# A nanobody against peptide methionine sulfoxide reductase B4

The target is eukaryotic peptide methionine sulfoxide reductase B4: MADLVTVVKKTEEEWRAVLSPEQFRILRQKGTETPGTEEYDKFFEEGIFSCIGCKTPLYKSTTKFDAGCGWPAFFEGLPGAINRAPDPDGRRTEITCAVCDGHLGHVHKGEGYSTPTDERLCVNSVSINFNPAKPSSIT

The starting nanobody, numbered sequentially along its chain: QVQLQESGGGLVQPGGSLRLSCAASGSIDDNVQAGWYRQAPGKQREPVAISFIGGATKYAEPVKGRFTISRDNAQNKVYLQMNSLKPEDTAVYYCWLLDLTEPEDSWGQGTQVTVSS

All structures and outcomes here are computed predictions, and none has been checked by experiment.

## The CDR3 loop

Problem: The binder's Thr101 rests against target Lys134, and their backbones share a hydrogen bond. What does Thr101Glu do?

Solution: It is predicted to strengthen binding and is carried forward. Glu101 keeps those contacts and adds a salt bridge to Lys134, so charge pairing is the likely benefit.

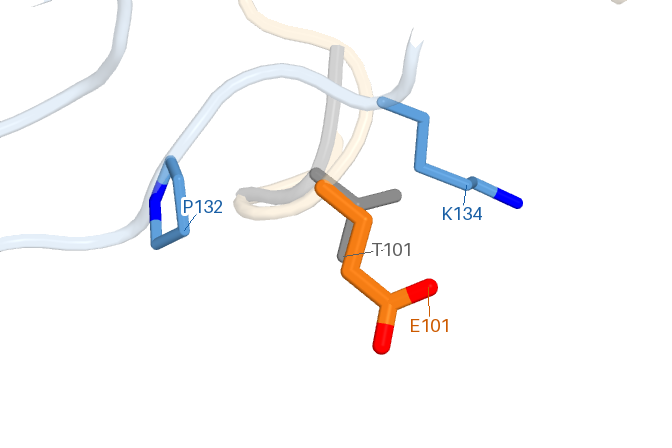
Thr101Glu near target Pro132 and Lys134, with the old side chain gray, the new one orange and target residues blue. Each close-up shows one of several predicted models, with close polar atoms joined by dashes; a bond that most other predictions lack is treated as absent in the text.

Problem: Next door, Leu100 lies against target Ile48, Pro57 and Asn131. How does Leu100Gly fare?

Solution: Predicted binding weakens greatly, and leucine stays. The variant has no reliable pose; in this setting, removing the side chain probably costs hydrophobic contact and loosens the loop.

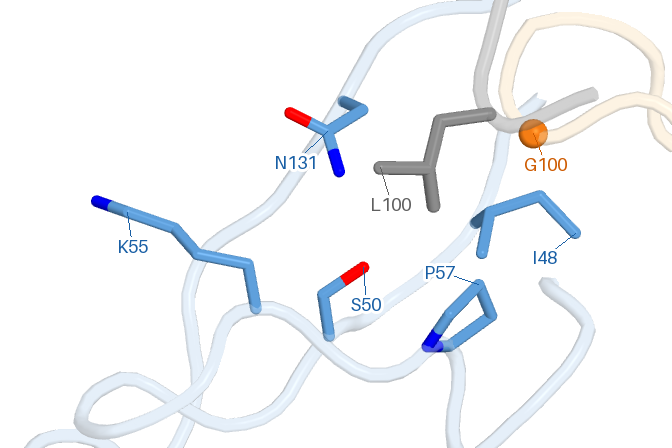
Leu100Gly with target Ile48, Pro57 and Asn131.

## The CDR2 loop

Problem: The binder's Phe52 touches target Thr56, Gly80 and Val99. What follows from Phe52Leu?

Solution: The edit is predicted to be very harmful and is dropped. No dependable complex emerges. With the rest of the binder unchanged, leucine may cover this patch less well than the ring.

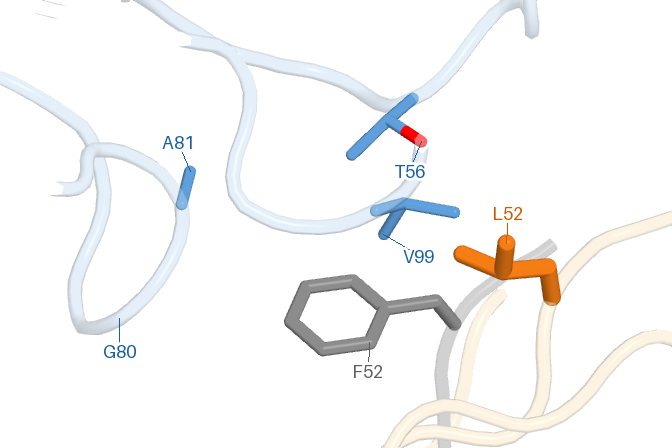
Phe52Leu with target Thr56, Gly80 and Val99.

Problem: Its neighbour Ile53 sits on target Pro57. What would you expect of Ile53Thr?

Solution: Binding is predicted to weaken, so isoleucine remains. The pose is uncertain, but a smaller, polar side chain plausibly suits the nonpolar proline ring less well.

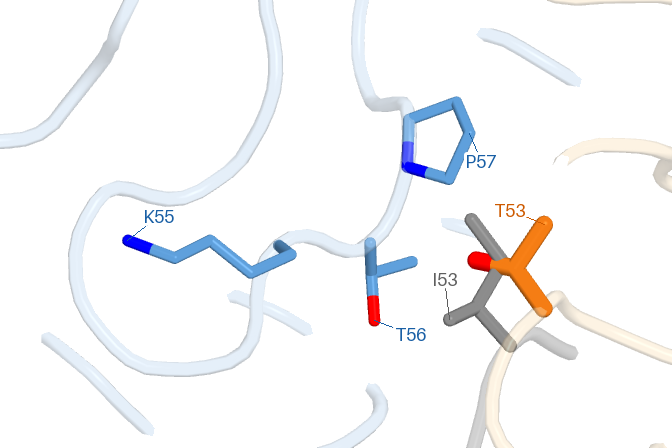
Ile53Thr with target Lys55, Thr56 and Pro57.

## Around target Ile48, Pro57 and Lys60

Problem: In CDR3, Leu98 contacts target Ile48, Pro57 and Leu78, while Pro103 grazes target Lys60 and Ala133. What do Leu98Ile and Pro103Ala do together?

Solution: The pair is predicted to be helpful and joins the best design so far. Ile98 keeps leucine's partners and adds target Lys60, Ala103 meets target Glu46, and binder Glu104 gains a salt bridge to Lys60. The loop may settle more comfortably, though neither edit can be credited alone.

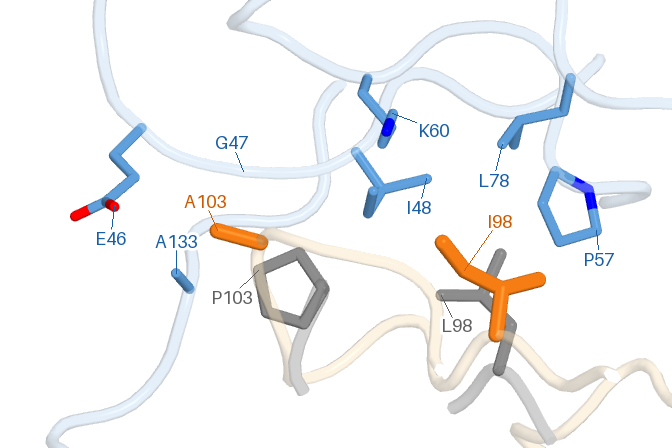
Leu98Ile and Pro103Ala with target Glu46, Ile48, Pro57, Lys60 and Leu78.

Problem: Binder Ala56 touches target Val7, Ile98 sits as just described, and binder Asp99 brushes target Ile48 while Glu101 holds target Lys134. What happens with Ala56Pro, Ile98Phe, Asp99Glu and Glu101Thr?

Solution: They are predicted to weaken binding sharply, and none is kept. The binder cannot be placed with confidence. Crowding by phenylalanine or backbone strain from proline are possible causes.

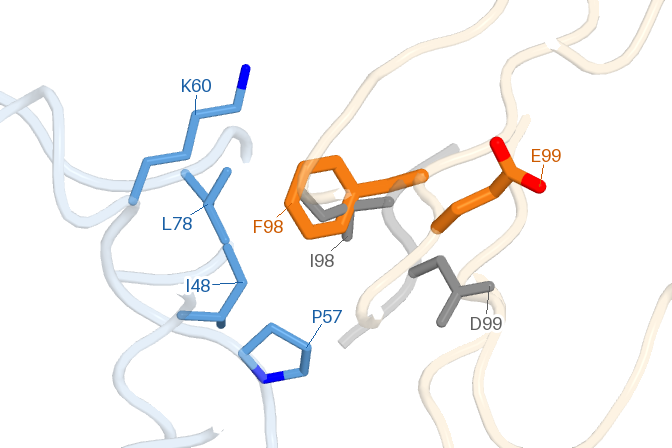
Ile98Phe and Asp99Glu with target Ile48, Pro57, Lys60 and Leu78.

Problem: Binder Phe52 leans on target Thr56 and Val99, and binder Leu100 on target Ile48, Pro57 and Asn131. How do Phe52Tyr and Leu100Tyr fare?

Solution: This variant is predicted to be very harmful to binding and is set aside. It yields no trustworthy pose. The added bulk and hydroxyls may be hard to accommodate at either site.

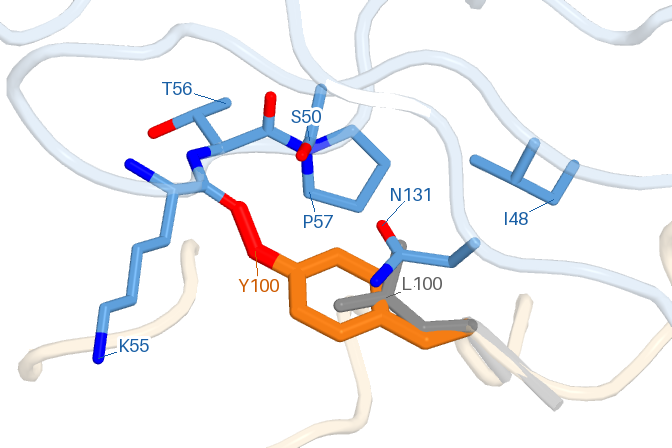
Leu100Tyr with target Ile48, Pro57 and Asn131.

Problem: Phe52 has those same partners, and binder Glu102 only skims target Ile48 and Ala133. What about Phe52Trp with Glu102Gln?

Solution: Weaker binding is predicted, and both edits are dropped. Trp52 keeps Thr56 but loses Val99, while Gln102 grazes target Ala133 and Lys134. The pose shifts, taking binder Ile53 and Ile98 off target Pro57. The larger ring may displace the binder, though its effect is not isolated.

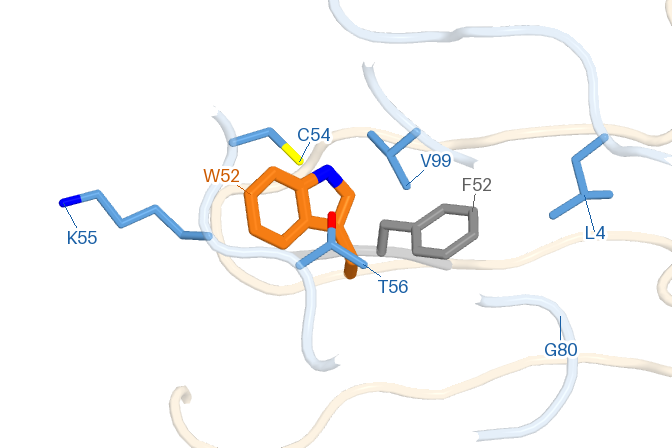
Phe52Trp with target Thr56, Gly80 and Val99.

Problem: Asp105 in CDR3 forms a salt bridge with target Lys60. What does Asp105Glu change?

Solution: The edit is predicted to strengthen binding and is kept. The bridge persists, binder Ile50 gains target Pro79, and binder Leu100 gains target Ser50 and Lys55, although Glu101's backbone hydrogen bond is among the contacts lost. The longer acid may let the binder adjust while still reaching the lysine.

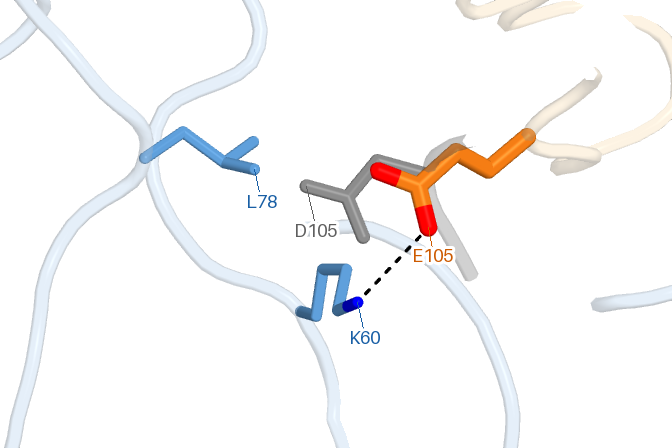
Asp105Glu with target Lys60 and Leu78.

## Around target Thr56 and Pro57

Problem: In CDR2, Phe52 now touches target Thr56, Gly80 and Val99, and Ile53 touches target Lys55 and Pro57. What comes of combining Phe52Leu and Ile53Thr?

Solution: The combination is predicted to be harmful and is not kept. Leu52 meets target Gly80, Ala81 and Val99, and Thr53 hydrogen-bonds to Thr56, but binder Asn31 loses its hydrogen bond to Lys55. The new contacts apparently do not repay the losses.

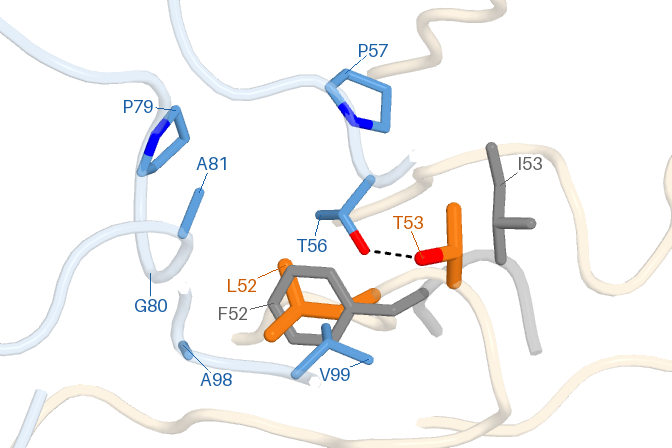
Phe52Leu and Ile53Thr with target Thr56, Pro57, Gly80 and Val99.

Problem: From that same design, with Phe52 on target Thr56, Gly80 and Val99, what does Phe52Leu do alone?

Solution: Predicted binding falls steeply, so phenylalanine stays. Leu52 retains only Val99, and binder Asn31 again lets go of target Lys55. Reduced coverage of the patch is a likely cause.

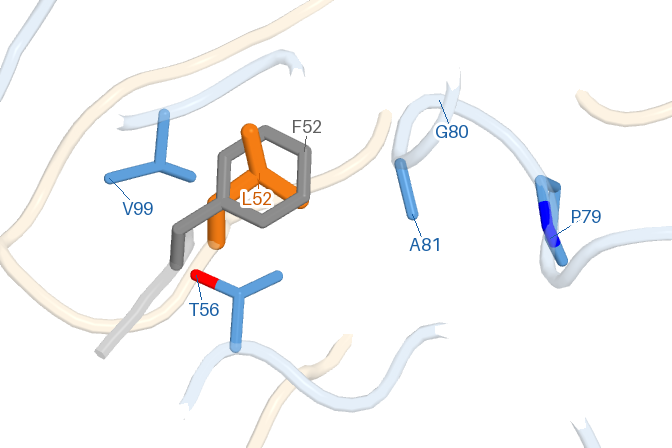
Phe52Leu with target Thr56, Gly80, Ala81 and Val99.

Problem: Gln33 in CDR1 touches target Pro57, and binder Ala56 touches target Thr6. In CDR3, Ile98 meets target Pro57 and Leu78, and Ala103 meets target Asn131 and Ala133. How do Gln33Val, Ala56Pro, Ile98Asp and Ala103Pro fare?

Solution: The set is predicted to be very harmful and is discarded. No convincing pose remains. Putting aspartate's charge against a nonpolar patch is one suspect, but any of the edits could contribute.

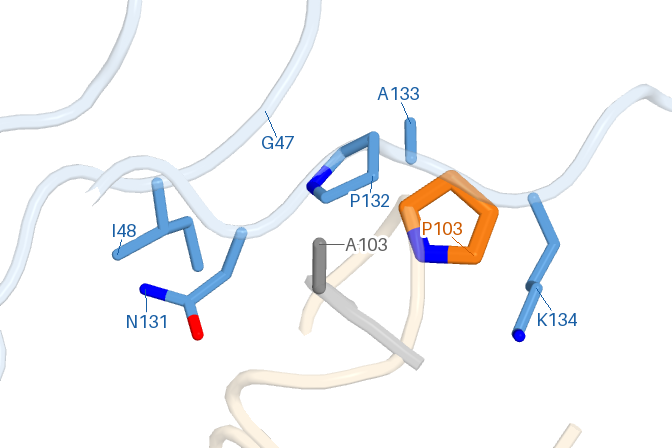
Ala103Pro, with the variant laid onto the earlier design's pose, near target Ile48, Asn131 and Ala133.

Problem: With binder Ile53 against target Lys55 and Pro57, what does Ile53Thr alone do now?

Solution: It is predicted to weaken binding and is left behind. Thr53 makes only faint contact with target Lys55, Thr56 and Pro57, and binder Asn31 loses its hydrogen bond. This stretch seems to prefer the larger, nonpolar side chain.

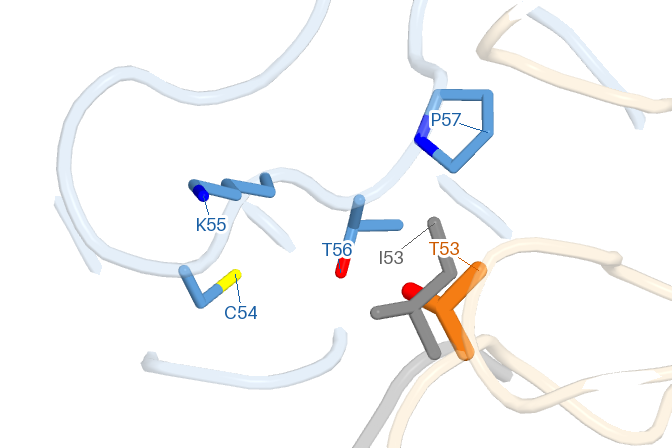
Ile53Thr with target Cys54, Lys55, Thr56 and Pro57.

## Across CDR2 and CDR3

Problem: Binder Tyr59 shares a backbone hydrogen bond with target Ala2. In CDR3, Ile98 touches target Pro57 and Leu78, Leu100 spans target Ile48, Ser50, Lys55, Pro57 and Asn131, and Glu105 pairs with target Lys60. What do Tyr59Trp, Ile98Leu, Leu100Phe and Glu105Asn do?

Solution: Much weaker binding is predicted, and none is retained. In a shifted pose, Trp59 only brushes the target's N-terminus, Leu98 adds Ile48, and Phe100 loses Ser50 and Lys55. Asn105 offers Lys60 a hydrogen bond in place of the salt bridge. Lost charge pairing and added bulk may both matter.

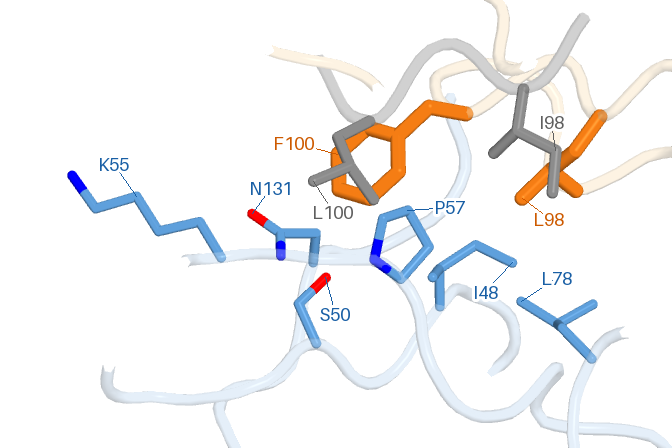
Leu100Phe and Ile98Leu with target Ile48, Pro57, Leu78 and Asn131.

Problem: Binder Phe52 covers target Thr56, Gly80 and Val99, and Leu100 spans the patch just described. Binder Asp99 has no steady partner, and Glu102 rests on target Lys134. What do you expect of Phe52Leu, Asp99Ser, Leu100Gly and Glu102Leu?

Solution: Together they are predicted to strengthen binding, and all are carried forward. Leu52 touches Gly80 and Val99, while Ser99, Gly100 and Leu102 scarcely reach the target. The pose shifts: binder Gln33 hydrogen-bonds to the backbone of target Pro57, and binder Ile98 gains target Ile48 and Lys60, though binder Asn31 and Lys58 lose hydrogen bonds.

Phe52Leu and Leu100Gly are each predicted to be very harmful alone, so context evidently matters. Perhaps a more flexible, less acidic CDR3 permits a different fit, but no single edit can claim the gain.

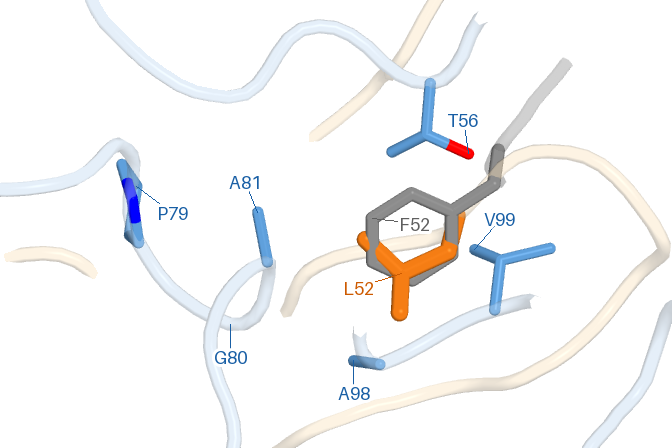
Phe52Leu with target Thr56, Pro79, Gly80 and Val99.

Problem: In CDR3, Ser99 and Gly100 now hover by target Ile48 and Pro57, Leu102 grazes target Pro132, and Glu105 pairs with target Lys60. What follows from Ser99Arg, Gly100Leu, Leu102Glu and Glu105Asp?

Solution: These edits are predicted to be harmful, and the best design so far stands. Leu100 regains target Ile48, Pro57 and Asn131, Asp105 keeps the bridge, and Arg99 and Glu102 hardly engage. The pose moves, costing binder Gln33 its hydrogen bond and lifting binder Pro47 and Ile50 off target Pro79. Those losses may outweigh the restored contacts.

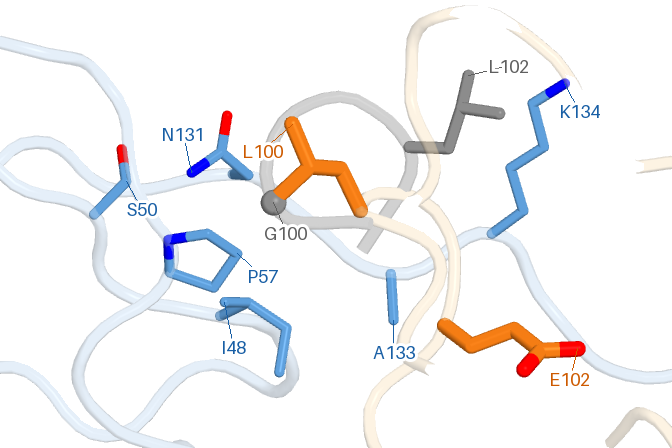
Gly100Leu and Leu102Glu with target Ile48, Pro57, Asn131 and Ala133.

Problem: Tyr59 in CDR2 now has no lasting target contact. What does Tyr59Phe do?

Solution: It is predicted to be harmless, with binding about unchanged, and tyrosine stays. Phe59 also lacks a steady partner, which suggests the hydroxyl matters little here. Binder Lys58 regains a hydrogen bond to the backbone of target Gly80, without evident benefit.

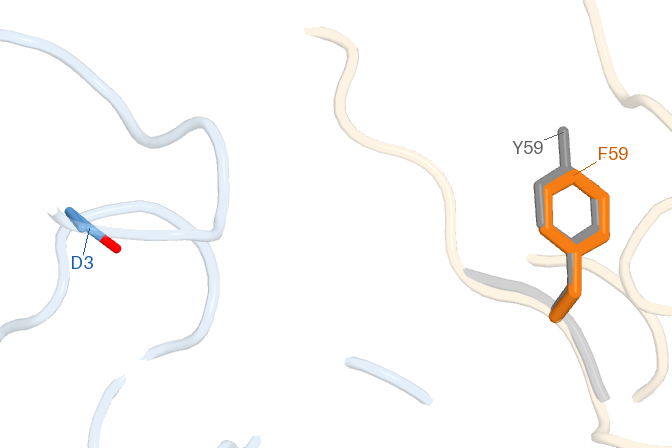
Tyr59Phe near target Asp3.

Problem: Binder Gly100 lightly touches target Ile48, Ser50, Pro57 and Asn131. How does Gly100Tyr fare?

Solution: Binding is predicted to weaken, so glycine stays. Tyr100 lies against target Ser50, Lys55 and Asn131 and hydrogen-bonds to target Asn129, while binder Ile98 loses target Lys60. The contacts do not readily explain the result; the loop may need glycine's flexibility in this pose.

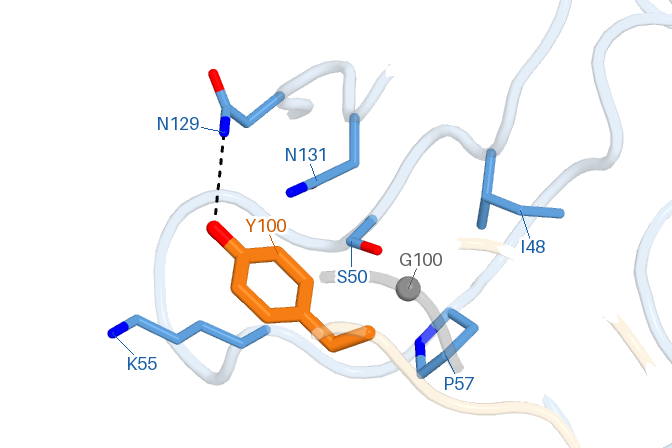
Gly100Tyr with target Ser50, Lys55, Asn129 and Asn131.

## The whole interface

The best design overall carries Phe52Leu, Leu98Ile, Asp99Ser, Leu100Gly, Thr101Glu, Glu102Leu, Pro103Ala and Asp105Glu. It is predicted to bind far better than the start, with a confidently modelled interface.

Its sequence: QVQLQESGGGLVQPGGSLRLSCAASGSIDDNVQAGWYRQAPGKQREPVAISLIGGATKYAEPVKGRFTISRDNAQNKVYLQMNSLKPEDTAVYYCWLISGELAEESWGQGTQVTVSS

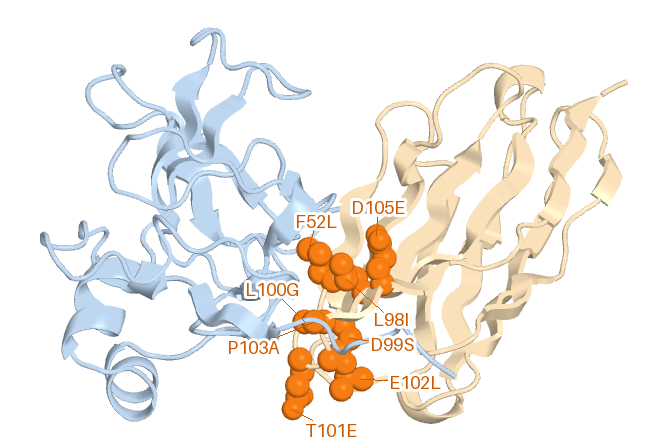
The final complex, with the target pale blue, the binder pale orange and side chains that differ from the start as orange spheres.

The predictions favor nonpolar contact around target Ile48, Pro57, Leu78 and Pro79. Binder Ile53 and Ile98 supply aliphatic side chains at Pro57, whose backbone accepts a hydrogen bond from binder Gln33. Binder Tyr37, Pro47, Ile50 and Trp96 gather around Pro79, and the small Ala103 fits against target Ile48, Asn131 and Ala133.

Among polar contacts, they favor an acid at binder position 105, preferably glutamate, facing target Lys60. Glutamate at binder position 101 is predicted to help early, although its salt bridge does not persist, and binder Lys58 hydrogen-bonds to target Asn83.

At binder positions 52 and 100, the predictions favor phenylalanine and leucine, respectively, unless leucine and glycine arrive together with the accompanying CDR3 edits. They argue against threonine at 53 and tyrosine at 100. Less certainly, because these appear only in combinations, they also argue against proline at 56, larger rings at 52, and a ring or an acid at 98.